# Nanobody substitutions against a SAR202 methyltransferase domain

## The starting interface

The starting design was a 116-residue nanobody (VHH) modelled against a methylated-DNA-[protein]-cysteine S-methyltransferase DNA binding domain-containing protein from a SAR202 cluster bacterium. All structures and binding effects here are model predictions, and experiments might show otherwise. Numbering is sequential along each chain, not by an antibody scheme.

Target: MINCANKLPNTFEKIYAVVSSIPLGLVMTYSQVALYSGVTNPRLVGNALFKLNENNRNIPWQRVVNSRGRISDRSQEQMKNQKNLLESEGVCFDENDRIDLDIYGV

Starting design: EVQLVESGGGLVQAGGSLRLSCAASGSIAGAAAVGWYRQAPGKQRVVVASILRHGIPAYSNSVKGRFTISRDNAKNTVYLQMNSLKPEDTAVYYCWLFFGPFLQYWGQGTQVTVSS

Structure prediction before any mutation:
Amino acid sequence: MINCANKLPNTFEKIYAVVSSIPLGLVMTYSQVALYSGVTNPRLVGNALFKLNENNRNIPWQRVVNSRGRISDRSQEQMKNQKNLLESEGVCFDENDRIDLDIYGV
Amino acid sequence: EVQLVESGGGLVQAGGSLRLSCAASGSIAGAAAVGWYRQAPGKQRVVVASILRHGIPAYSNSVKGRFTISRDNAKNTVYLQMNSLKPEDTAVYYCWLFFGPFLQYWGQGTQVTVSS
Repeated sequence: MINCANKLPNTFEKIYAVVSSIPLGLVMTYSQVALYSGVTNPRLVGNALFKLNENNRNIPWQRVVNSRGRISDRSQEQMKNQKNLLESEGVCFDENDRIDLDIYGV
Repeated sequence: EVQLVESGGGLVQAGGSLRLSCAASGSIAGAAAVGWYRQAPGKQRVVVASILRHGIPAYSNSVKGRFTISRDNAKNTVYLQMNSLKPEDTAVYYCWLFFGPFLQYWGQGTQVTVSS
């Protein structure tokens, strides 16, 4: 079923619910969020998180990382901001800017 | 069906200490996180502290340095030592177990009241 309406897809709300559930000190990968949200395409997770500025939602977007345990490529300021938020939550990055998903992953 | 029972709440003077306990009816060893949330009157329930499956603690900024979370897997019990208590720490404190977004357990809550 294809949604043609001018409103946010139901899948975005499912994604936001899953991301909101990520506990302090833990992270999920985009694929994990997609799996729990019932969506097949992890790109939709990225799209939903990008739309957060427009939604004015207070959701812990910083807790979503790629499958290698790295912050996704974006502006250096945005990457630094996400890293700072995760570090303040107790998440450690190694010398290659990777998070140990066995320790910090859901 | 895991049941969580909190204890140790009460009335305490500012600067004082309390120790909360949470007994689980089942194993907590497999949880990705166990911890404590609190809810002040008229406010949203917010995280206080959690402890990850490998024993790594995480704290909200408001309690860092004052509160200590620990767990005893043999007793299936989670503890929260609260020192240097402030009136703004007044809330219902909830024990919480997290196995995943759709498998979480909550206690009934225990009241902590810090008087000035």

The nanobody sat across a largely nonpolar target loop. Its Ala33, Trp96 and Phe98 gathered around target Pro23, while Leu52 and Ala58 covered target Leu24 through Leu26. In CDR3, Pro101 and Phe102 met the helical target residue Tyr36. Binder Arg53, His54 and Lys64 hydrogen-bonded to the target backbone at Gly105, Asp102 and Ser88, respectively.

## Around the target loop and Tyr36

The first mutant was I56F+F98I. Binder Ile56 had grazed target Ile103 and Tyr104, and Phe98 had packed against target Ser21, Pro23 and Val106. The pair was predicted to make a far looser binder than the starting design. No reliable pose emerged. Losing a ring that spanned three target residues may have mattered, but the substitutions were not separated.

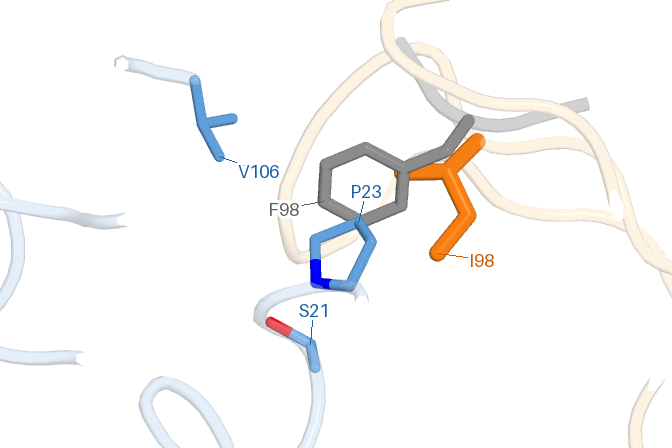
F98I beside target Ser21, Pro23 and Val106, with the old side chain gray, the new one orange and target residues blue. In every panel, a dashed line is a polar contact in that particular model; the discussion ignores those that don't recur across predictions.

V34A shortened a CDR1 residue that had no steady target contact. In the model it behaved as an improved binder and became the current lead. Ala34 made no steady contact either, and binder His54 lost its packing on target Ile103. The contacts did not explain the gain.

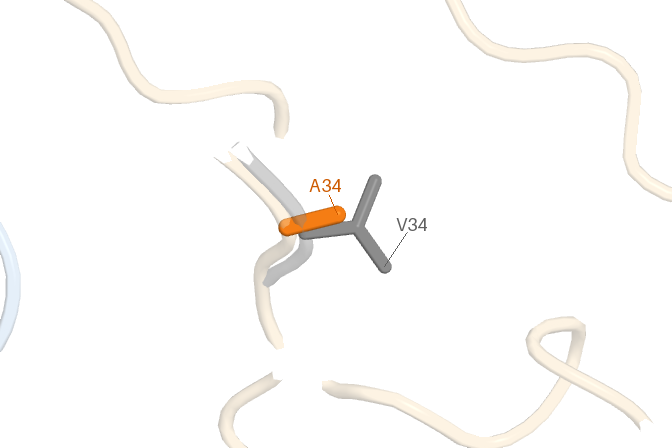
V34A, with no target residue near enough to draw.

G100N+F102Y altered CDR3, where Gly100 had lacked a steady contact and Phe102 had rested on target Tyr36. The complex was predicted to bind more tightly than the current lead, and both substitutions were carried forward. Asn100 now packed on Tyr36, while Tyr102 kept the packing and added a hydrogen bond to that residue's backbone. Tyrosine offers a hydroxyl without sacrificing the ring, though either substitution could have supplied the gain.

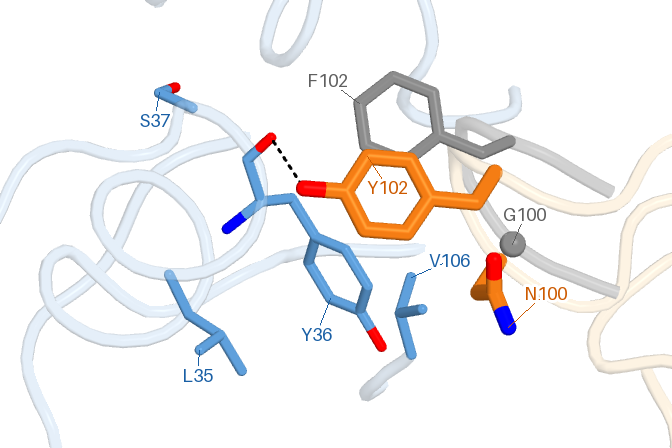
G100N+F102Y with target Leu35, Tyr36, Ser37 and Val106.

I56F was then tried alone. In the current lead, binder Ile56 lay against target Tyr104. The substitution was computed to lower affinity and was dropped. Phe56 packed on target Ile103 instead, suggesting that the larger ring could not take up isoleucine's place.

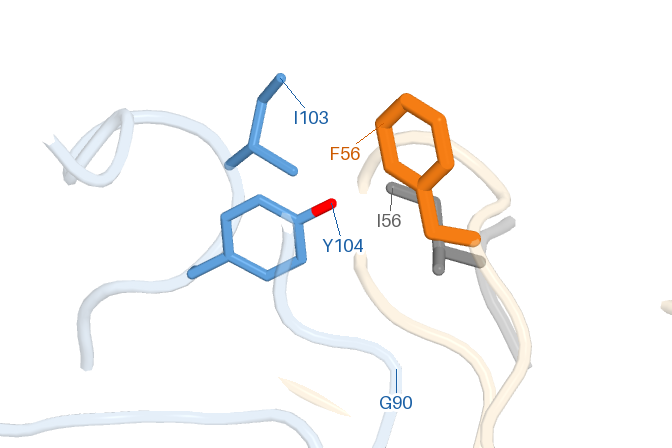
I56F with target Gly90, Ile103 and Tyr104.

P101V replaced the CDR3 proline that touched target Met28 and Tyr36. It likely made a looser binder than the current lead, according to the model. Val101 kept only Tyr36, while binder Phe98 lost target Ser21 and Asn100 lost Tyr36. Proline's constrained backbone may have positioned its neighbors.

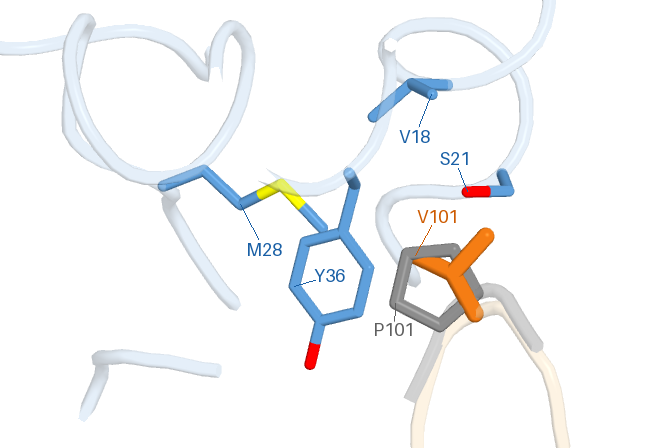
P101V with target Val18, Ser21, Met28 and Tyr36.

A33S+P101S put hydroxyls where Ala33 had touched target Pro23 and Pro101 had touched target Met28 and Tyr36. The mutant behaved as a severely compromised binder in the prediction. Ser33 touched target Pro23 and Leu26, and new hydrogen bonds linked Ser101 to target Ser21 and Tyr102 to the target Leu35 backbone. However, the Met28 contact disappeared, as did binder Leu52's contact with target Gly25. The added bonds apparently could not repay the lost packing or rigidity.

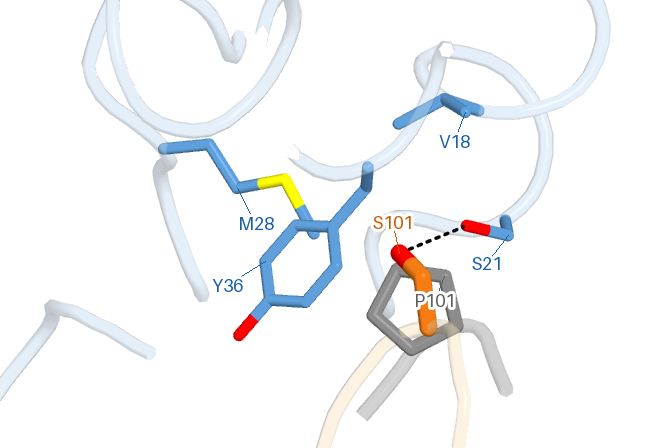
P101S with target Val18, Ser21, Met28 and Tyr36.

A34I+Y102F changed binder Ala34, which had no steady contact, and Tyr102, which both packed on and hydrogen-bonded to target Tyr36. The modelled complex bound less tightly than the current lead. Ile34 made no steady contact, and Phe102 kept the packing without the bond. Binder His54 gained contacts with target Asp102 and Ile103, but Leu52 lost target Tyr104. The missing hydroxyl or the bulk at 34 could have been responsible.

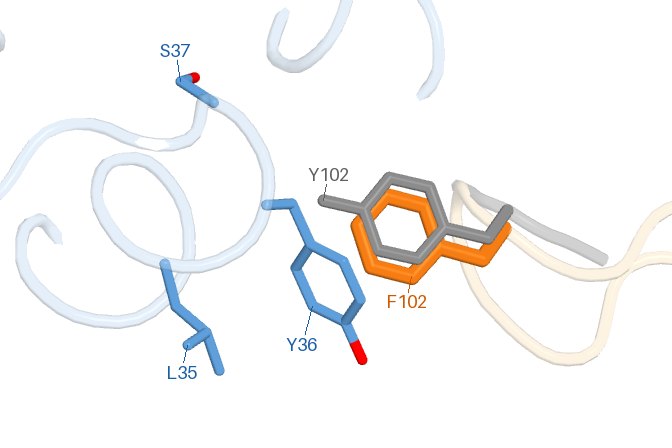
Y102F with target Leu35, Tyr36 and Ser37.

## CDR2 and CDR3 over the central patch

L52W enlarged the CDR2 residue lying on target Gly25, Leu26 and Tyr104. It was predicted to lower affinity sharply. Trp52 kept those contacts and hydrogen-bonded to the target Leu24 backbone. Binder Pro101 reached target Val18, while Ile56 lost Tyr104. The indole was probably too bulky for the space, despite the added contacts.

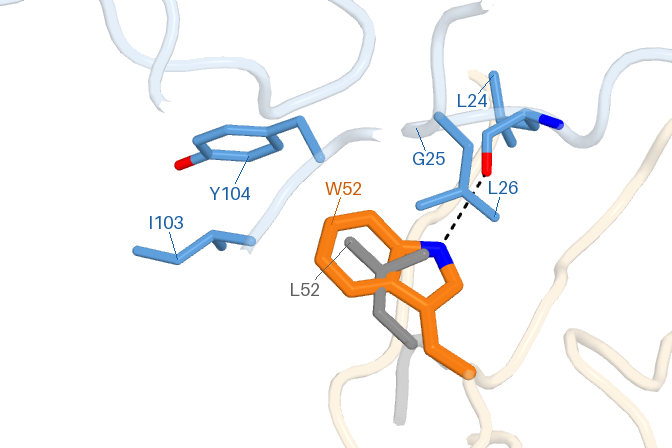
L52W with target Leu24, Gly25, Leu26, Ile103 and Tyr104.

A32G+F98L trimmed binder Ala32, which brushed target Leu26, and Phe98, which covered target Ser21, Pro23 and Val106. The pair was expected to give a much looser binder than the current lead. The model could not place it with confidence. Both mutants lacking Phe98 had ended this way, suggesting a need for its ring, although each carried a second substitution.

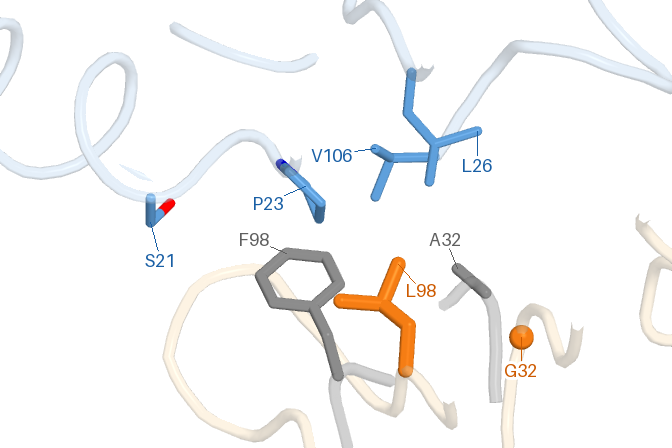
A32G+F98L with target Ser21, Pro23, Leu26 and Val106.

P101D introduced a charge where the binder's proline had packed on target Met28 and Tyr36. It behaved as a heavily compromised binder in the model. Asp101 only skimmed Tyr36. Binder Asn100 traded its packing on Tyr36 for a backbone hydrogen bond, Tyr102 lost its own bond and reached target Val18 and Ser21, and Ile56 lost target Tyr104. All three replacements for proline had given up Met28, and a carboxylate probably suited this nonpolar patch especially poorly.

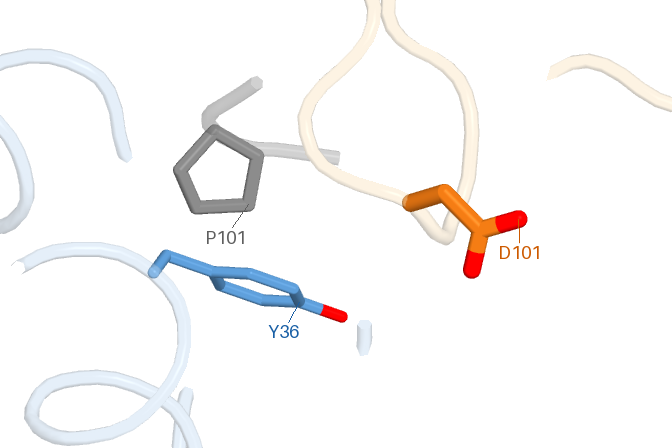
P101D near target Tyr36, with the old binder laid onto the new pose.

R53L removed a CDR2 arginine that, in the current lead, only lightly touched target Asp102 and Gly105. The complex was predicted to bind about as tightly as the current lead, which was retained. Leu53 had no steady contact, so the arginine probably contributed little.

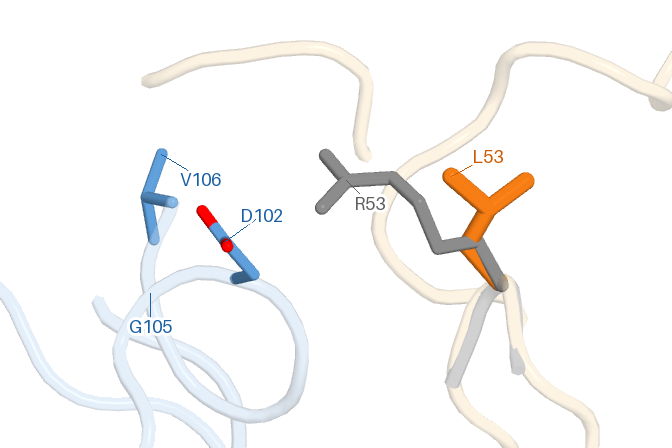
R53L with target Asp102, Gly105 and Val106.

S50K lengthened a binder residue that hydrogen-bonded to the target Leu24 backbone. It was computed to be strongly affinity-lowering. The pose shifted, with Lys50 packing on target Ile103 and bonding to the Gly105 backbone, while binder Val47 and Ala58 both lost Leu24. A long, charged side chain apparently could not fit where serine had sat.

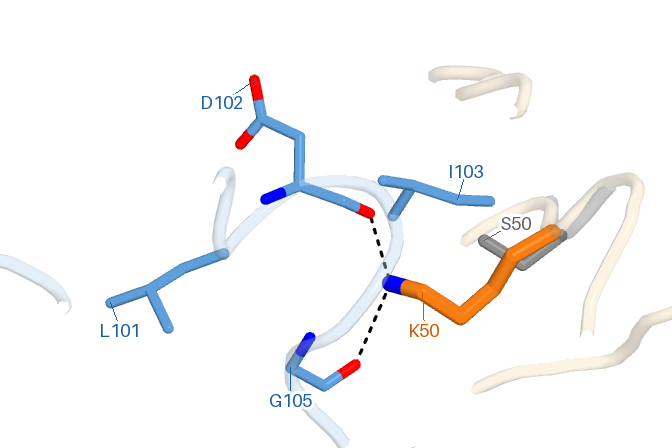
S50K with target Leu101, Asp102, Ile103 and Gly105, the old binder laid onto the new pose.

## The flanks at Leu24, Tyr36 and Val106

Y59W+N100S changed binder Tyr59, at the fringe of target Leu24, and Asn100, which lay on target Tyr36. The prediction was a looser binder than the current lead. Ser100 still touched Tyr36, and Trp59 had no steady contact. Binder Arg53 and His54 gained contacts with target Asp102 and Ile103, respectively, but Ala33, Val47 and Lys64 lost their holds on target Pro23, Leu24 and Ser88. Those scattered losses may have caused the decline, and could not be assigned to either substitution.

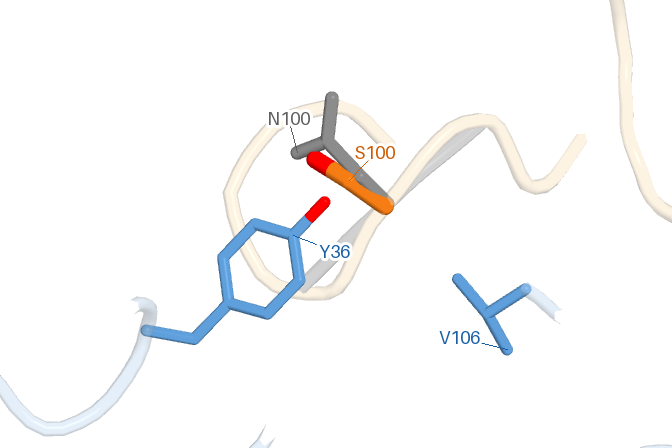
N100S with target Tyr36 and Val106.

P101V+Y102F altered two binder residues on target Tyr36, of which Pro101 also touched target Met28 and Tyr102 supplied a hydrogen bond. The mutant behaved as a compromised binder in the prediction. Both new residues packed on Tyr36, but the bond and the Met28 contact were gone. Binder Phe98 again lost target Ser21, while His54 gained target Ile103. P101V had been unfavorable alone, so the hydroxyl's value remained uncertain.

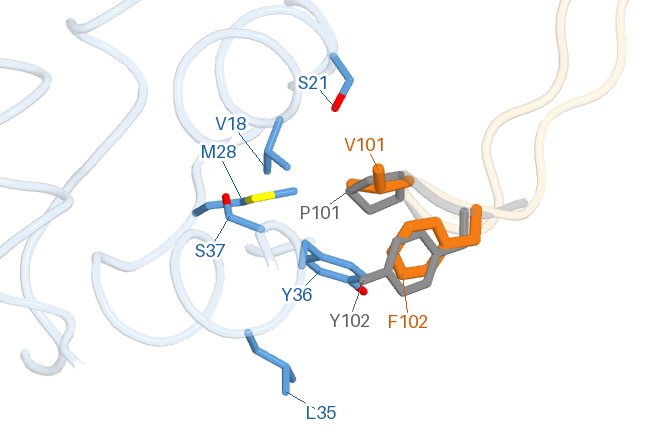
P101V+Y102F with target Val18, Ser21, Met28, Leu35, Tyr36 and Ser37.

L52Y+Y59D replaced binder Leu52, on target Gly25, Leu26 and Tyr104, and Tyr59, which grazed target Leu24. The modelled complex bound far less tightly than the current lead. Tyr52 bonded to the Leu24 backbone but lost Tyr104, and Asp59 had no steady contact. Binder His54 and Ile56 gained target Ile103, while Ala33 lost target Pro23 and both Val47 and Ser50 lost Leu24. As with tryptophan, a ring at 52 may have crowded the loop, though Y59D could also have contributed.

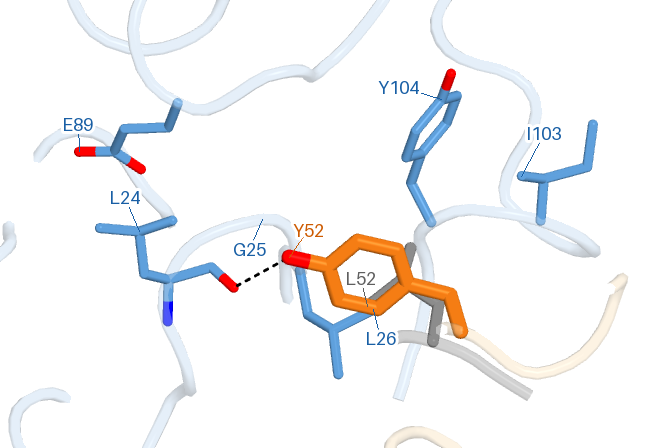
L52Y with target Leu24, Gly25, Leu26, Glu89, Ile103 and Tyr104.

A32V+L52N changed binder Ala32, which brushed target Leu26, and Leu52, which covered target Gly25, Leu26 and Tyr104. The pair was predicted to enhance affinity, and this mutant became the current lead. Val32 packed on target Val106. Asn52 kept Leu26, gave up Gly25 and Tyr104, and hydrogen-bonded to the target Ile103 backbone. Binder His54 regained target Asp102 and Ile103. New nonpolar packing and a compact amide facing backbone were both plausible sources of the gain.

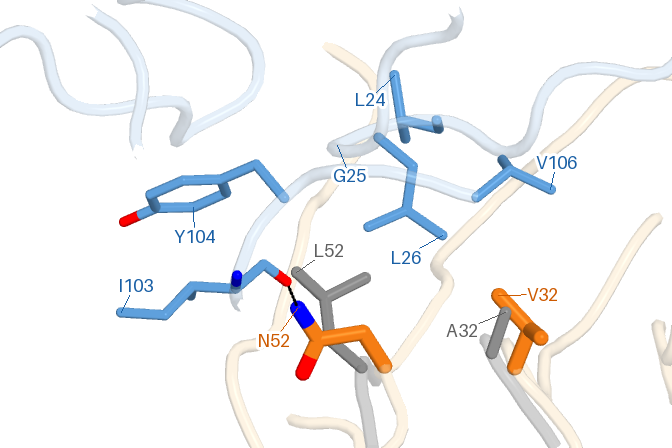
A32V+L52N with target Leu24, Gly25, Leu26, Ile103, Tyr104 and Val106.

## The resulting interface

The best design carried A32V+V34A+L52N+G100N+F102Y. It was predicted to bind far better than the starting design, with a confidently modelled interface.

Final design: EVQLVESGGGLVQAGGSLRLSCAASGSIAGAVAAGWYRQAPGKQRVVVASINRHGIPAYSNSVKGRFTISRDNAKNTVYLQMNSLKPEDTAVYYCWLFFNPYLQYWGQGTQVTVSS

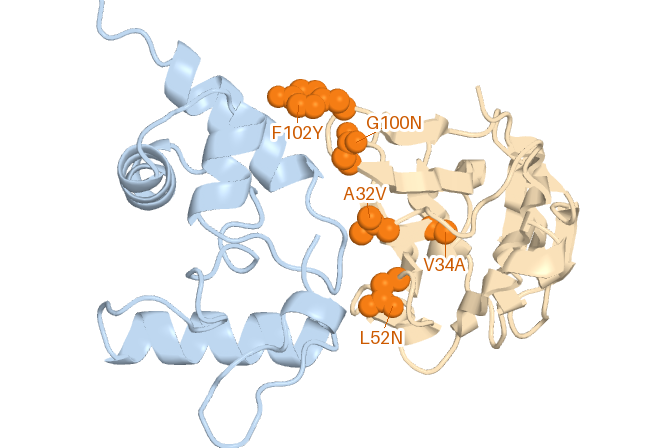
The whole final complex, with the target pale blue, the binder pale orange and side chains that differ from the start as orange spheres.

The predictions favored a nonpolar core of binder Ala33, Trp96 and Phe98 around target Pro23, with Val32 reaching target Val106. Target Leu24 was held by binder Val47, Ala58 and a small hydrogen-bonding Ser50, and target Tyr104 suited isoleucine at 56. At target Met28 and Tyr36, the clearest preference was for proline at 101, flanked by Asn100 and Tyr102. Binder Asn52, His54 and Lys64 supplied polar groups to the target backbone, whereas Arg53 seemed replaceable. Alanine was favored at 34, away from direct contact.

The predictions argued against large rings at binder positions 52 and 56, lysine at 50, replacing Pro101 (particularly with a charge) and, less certainly, removing the Phe98 ring. New hydrogen bonds accompanied predicted gains only when the surrounding packing largely survived.